Student: The target is a DUF1934 domain-containing protein from Butyrivibrio.

Target sequence: MEKKANITVIGIHDRGESSPDTIESKGTCTWDVTDDGTNVIKGDEAKDESGEMVTTSFRITPTRIKMVRKGSFASVMVFEKGVDHVSTYNTPYGAMDMKVKTDILEVTEEKDHLCAHVKYVLEMDGQVTSNSDIKIDIESI

Starting minibinder: MPMTEDDYYFANFAIALYRRWKRAQGDDEVDIDDMEAFMERLAEAFPELRPKTNKSIEYVRRRR

Predicted structure:
């Protein structure tokens, strides 16, 4: 059964050279739970500064999170503790391999509230770019 | 000028692209001014992406 929800994503990204970058985003989404218990989160469509349509969606279970960004800057990131996932980051400038190494994945599932906490290392083109801490908070309206 | 998650990933893509370009020339030394110049050339080549590329240039400046 699909419902409307508020979504807040807070990312703290540490490059090791300066103070961490903190990025907060807030919006609305739809929240659905599949027959097998997977939380499907679809963010509302938005336009970036270049006018391109961007959507972000998540598939969340207690052990795995798949984040899909669609648009001109498309990516798929999969978070799974202890499992390295490789995908492609696509831009109009070209494409590049992304590797995600997940250290922590914690999910709290309640009737009207879903929280996820992920700590991971991101590599681009075989090089470490950051240690990141992401919190996803979804609350039904 | 707040940076989004999309801006963050794109800025790091641009940095990785610069480093790939430098390695293709047999040079792995990172120079911030050179990297900014590289990103300016990308912004000129893809004018529709200039707002996003400008955020990448600012991001690089904060590294030093």

Tutor: All structures and binding effects here are computed rather than measured, so they may be mistaken.

Student: Is the T53R mutant an improvement or a regression over the start, our first reference?

Tutor: A large predicted regression. Binder Thr53, in helix 3, hydrogen-bonds to target Tyr93. Arginine may be too long for that spot, but the mutant cannot be placed reliably, so its contacts are unknown.

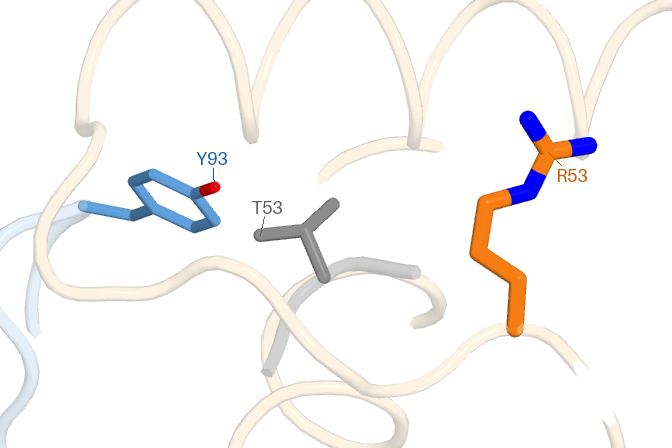
T53R laid onto the reference pose near target Tyr93, with the old side chain gray, the new one orange and target residues blue. Each close-up shows one of several predicted models, with close polar atoms joined by dashes; a bond that most other predictions lack is treated as absent in the text.

Student: What do F13I and E48Q do to binding?

Tutor: Nothing notable; predicted binding holds steady, so neither is kept. In helix 1, binder Phe13 lies against target Tyr89, Thr91, Tyr93, Gly94, Met96 and Met124, while the smaller isoleucine meets Phe73 and Tyr89. In helix 3, E48Q loses a backbone hydrogen bond to target Ser50. The contacts don't explain why these losses are tolerated.

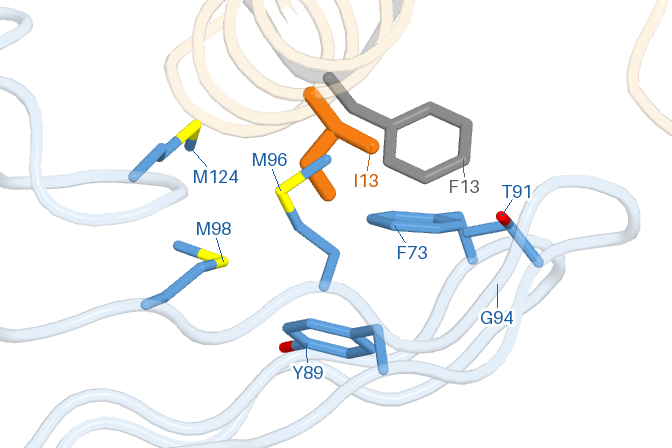
F13I among target Phe73, Tyr89, Met96 and Met124.

Student: With P51A, does the binder become less sticky?

Tutor: No, it is predicted to become stickier, and this mutant becomes the reference. Binder Pro51 only grazes target Glu49 and Ser50, and alanine makes no lasting contact. Removing proline may let helix 3 settle better. Elsewhere, binder Glu5 now leans on target Arg69, and binder Ala43 gains a backbone hydrogen bond to target Tyr93.

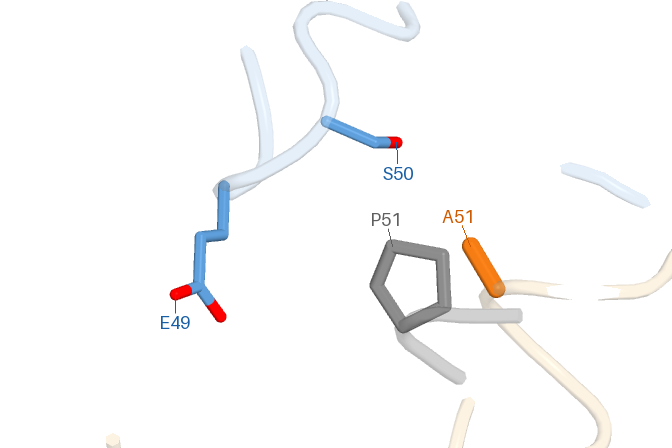
P51A near target Glu49 and Ser50.

Student: Is the binder improved by L17W?

Tutor: It appears not; computed binding is about the same, and leucine stays. Binder Leu17, in helix 1, touches target Tyr93 and Met96. Tryptophan also reaches Gly94, but hydrogen bonds to target Tyr93 and Ala95 disappear elsewhere, perhaps cancelling the gain.

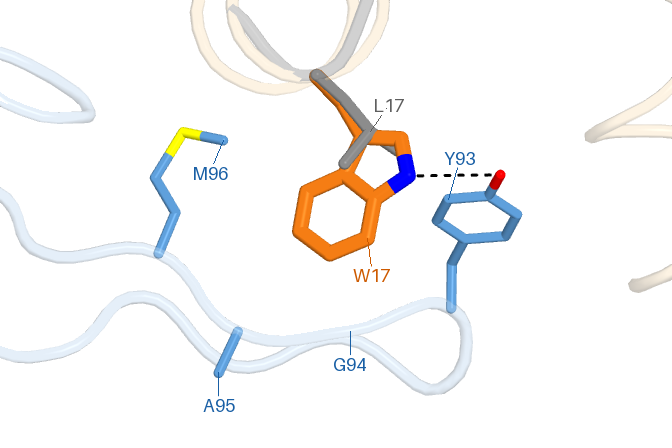
L17W beside target Tyr93, Gly94, Ala95 and Met96.

Student: N12R with I15K would impair recognition of the target. True?

Tutor: True, and severely, the predictions say. Binder Asn12, in helix 1, hydrogen-bonds to target Arg15. Arginine there puts positive charge beside positive charge, which probably outweighs its new hydrogen bond to target Thr129. Binder Ile15 brushes that same target arginine, while lysine finds no stable partner. Either substitution could contribute.

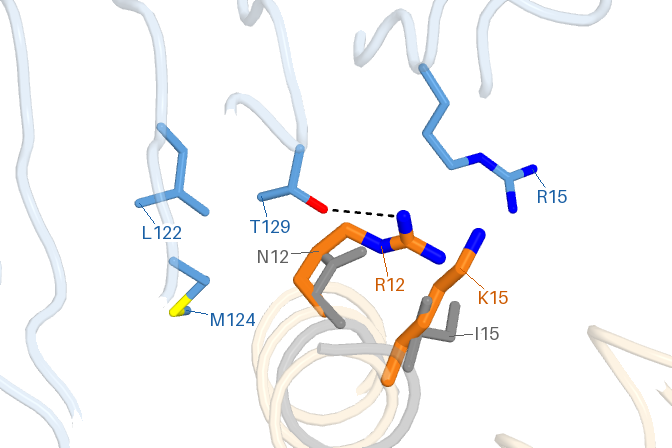
N12R and I15K near target Arg15, Met124 and Thr129.

Student: What happens to binding in the R23N mutant?

Tutor: It is expected to go down. Binder Arg23, in helix 1, forms a salt bridge with target Asp125 and a hydrogen bond to Gln127. Asparagine, short and neutral, makes neither.

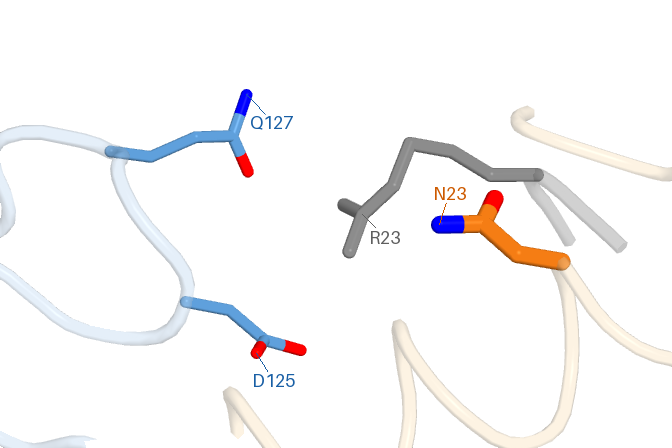
R23N near target Asp125 and Gln127.

Student: Is L49V with N54E an improvement or a regression?

Tutor: Neither; it is modelled on par with the reference, which stands. In helix 3, valine preserves binder Leu49's nonpolar contacts with target Phe73, Pro92 and Tyr93. Binder position 54 has no regular partner either way.

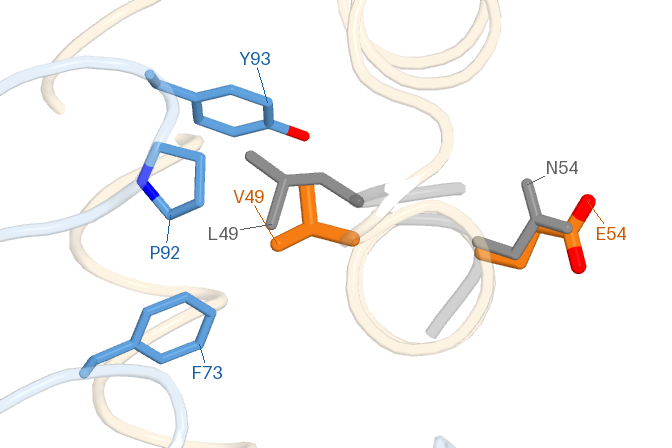
L49V and N54E with target Phe73, Pro92 and Tyr93.

Student: What do R20W and F46W do to binding?

Tutor: They weaken predicted binding. Binder Arg20, in helix 1, pairs with target Asp125 and hydrogen-bonds to the Ala95 backbone, whereas tryptophan merely skims Asp125. At binder loop position 46, either ring rests on target Pro92 and Tyr93. Losing the arginine seems the likelier cause, though it isn't isolated here.

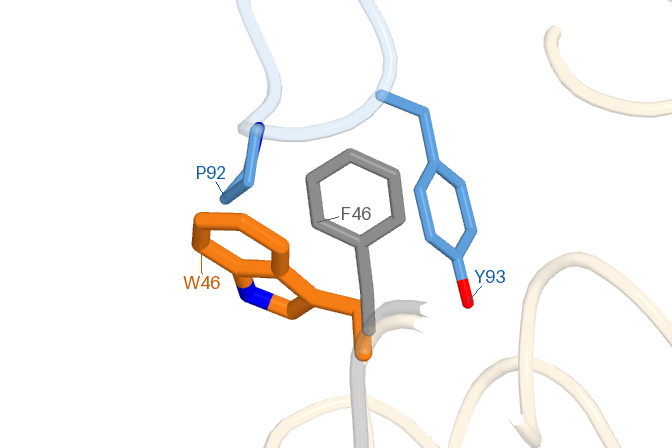
F46W beside target Pro92 and Tyr93.

Student: With A16Q and R63H, does the binder become less sticky?

Tutor: No, it is computed to be stickier, and both join the reference. Binder Ala16, in helix 1, touches target Met96. Glutamine extends to Met124 and Thr129 too, and its amide hydrogen-bonds to Gln127, apparently suiting this partly polar patch. In helix 3, R63H trades salt bridges with target Glu17 and Asp21 for a hydrogen bond to Asp21. The credit can't be divided.

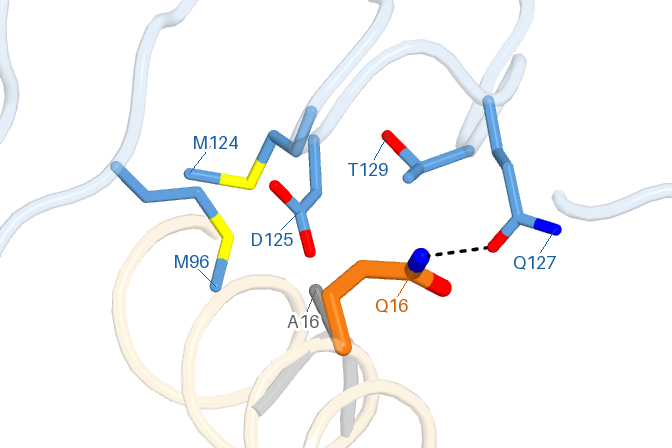
A16Q among target Met96, Met124, Gln127 and Thr129.

Student: Is the binder improved by Y9L with N12L?

Tutor: It appears so in the predictions, and both carry forward. Binder Tyr9, in helix 1, contacts target Arg69, Met77 and Leu122 and hydrogen-bonds to Tyr120. Leucine instead nestles against hydrophobic Met77, Tyr89 and Met98. Binder Leu12 replaces asparagine's hydrogen bonds to target Arg15 and Thr129 with packing. Better nonpolar fit may explain the pair's gain.

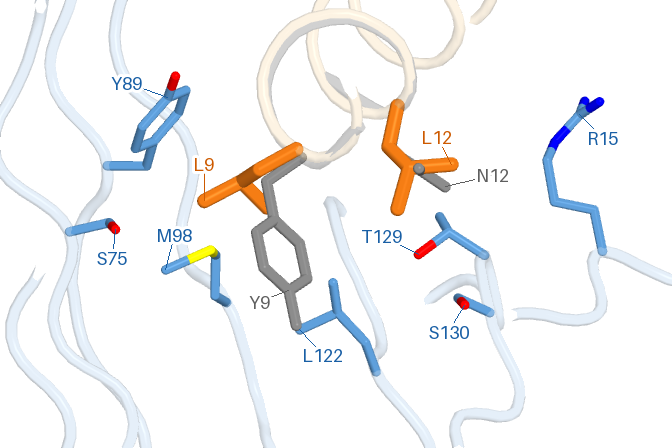
Y9L and N12L among target Arg15, Tyr89, Met98 and Thr129.

Student: Y8F with K52L would impair recognition. True?

Tutor: True, modelled recognition suffers. In helix 1, phenylalanine keeps binder Tyr8's contacts with target His13 and Ile23, but lacks the hydroxyl and loses the hydrogen bond to Ser130. In helix 3, K52L removes a charge while still touching target Ser72 and Phe73. Either change might matter.

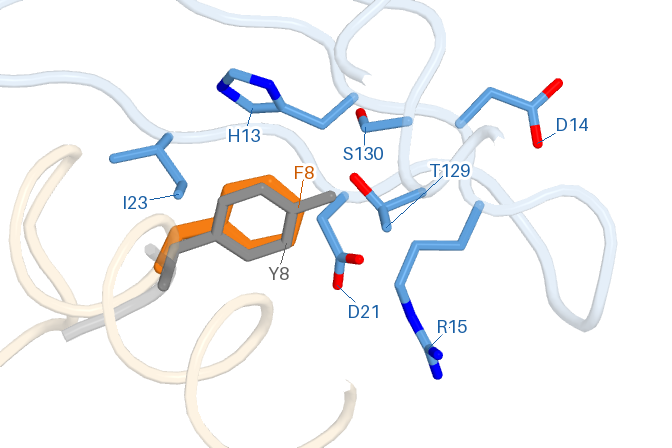
Y8F near target His13, Ile23 and Ser130.

Student: What happens to binding with D6N and K52L?

Tutor: It is predicted to fall. Binder Asp6, in helix 1, hardly reaches target Arg69, while asparagine hydrogen-bonds to it. Binder Leu52 again keeps lysine's partners, but binder Leu9 loses target Met77 and Tyr89. K52L appears in both weaker mutants, making it suspect, though it is never tried alone.

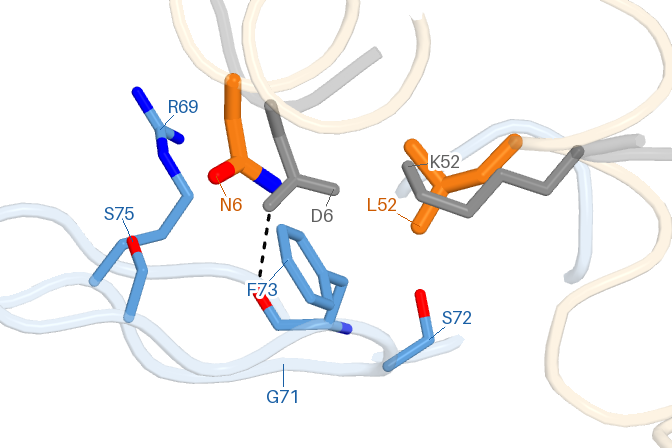
D6N and K52L near target Arg69, Ser72 and Phe73.

Student: Is I15R an improvement or a regression?

Tutor: A large computed regression. Binder Ile15 only brushes target Arg15; the new arginine brings a like charge close to it. Repulsion probably outweighs a new salt bridge with target Glu17, consistent with the N12R and I15K mutant.

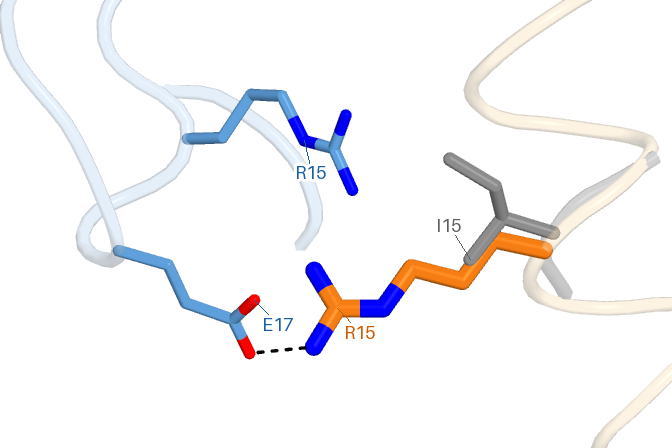
I15R beside target Arg15 and Glu17.

Student: What do E5L and L42I do to binding?

Tutor: They are expected to weaken it. Binder Glu5, in helix 1, hydrogen-bonds to target His13 and forms a salt bridge with Arg69. Leucine can do neither and simply rests against Met67 and Arg69. In helix 2, L42I retains contact with target Tyr93 but loses a backbone hydrogen bond to it. Both losses may count.

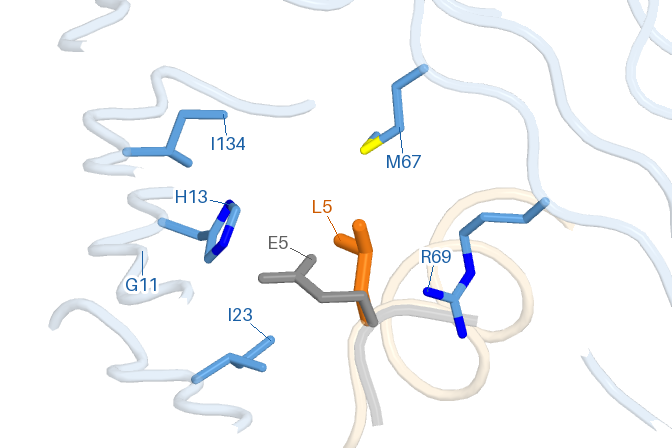
E5L among target His13, Ile23, Met67 and Arg69.

Student: With R20Y, does the binder become less sticky?

Tutor: Yes, less sticky in the predictions. Tyrosine touches target Met96 and hydrogen-bonds to Asp125, but binder Arg20's salt bridge to that aspartate goes, as does Arg23's. Together with R20W, this suggests that positive charge matters here.

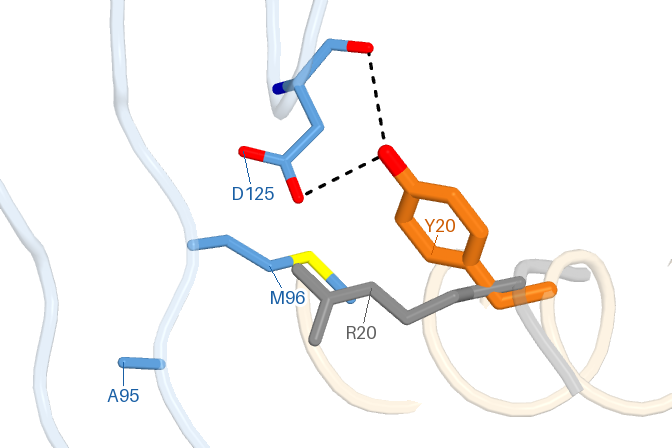
R20Y near target Ala95, Met96 and Asp125.

Student: Is the binder improved by D6N with F46M?

Tutor: It appears not; predicted binding is about level, so neither is kept. Binder Asn6 again hydrogen-bonds to target Arg69, while binder Glu5 loses packing there, possibly an even trade. Methionine preserves binder Phe46's nonpolar contacts with target Pro92 and Tyr93.

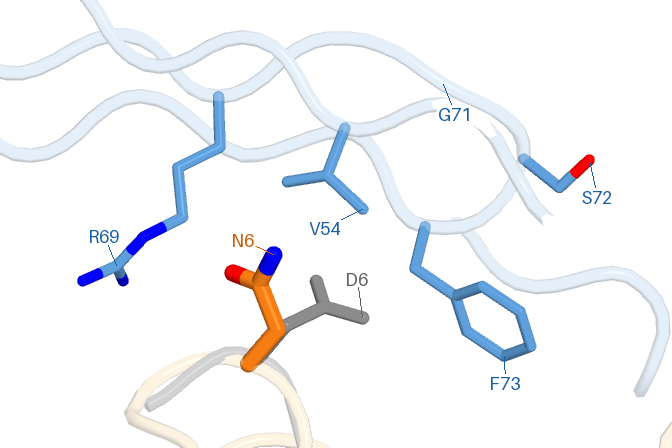
D6N near target Arg69, Ser72 and Phe73.

Student: Which design is best overall?

Tutor: The one carrying Y9L, N12L, A16Q, P51A and R63H. It is predicted to bind far better than the start, with a confidently modelled interface.

Final sequence: MPMTEDDYLFALFAIQLYRRWKRAQGDDEVDIDDMEAFMERLAEAFPELRAKTNKSIEYVRRHR

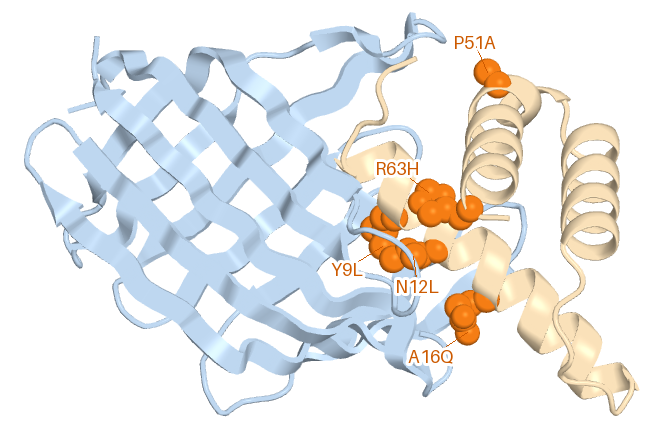
The final complex, with the target pale blue, the binder pale orange and side chains that differ from the start as orange spheres.

Student: What does this target want from a binder?

Tutor: The predictions favor a hydrophobic face on helix 1, with binder Leu9, Phe10, Phe13 and Leu17 covering the patch around target Tyr89, Tyr93 and Met96. Polar partners flank it: binder Glu5 for target His13 and Arg69, binder Tyr8 for target Ser130, binder Gln16 for target Gln127, and positive binder Arg20 and Arg23 for target Asp125.

They also favor nonpolar binder residues at 42, 46 and 49 around target Tyr93, with compact threonine at 53 and alanine over proline at 51. Binder positions 13, 17, 46 and 49 seem to tolerate some change in hydrophobic size. They disfavor arginine at 53, removing the flanking salt bridges, and positive charge near target Arg15, where the preferred design has neutral Leu12 and Ile15.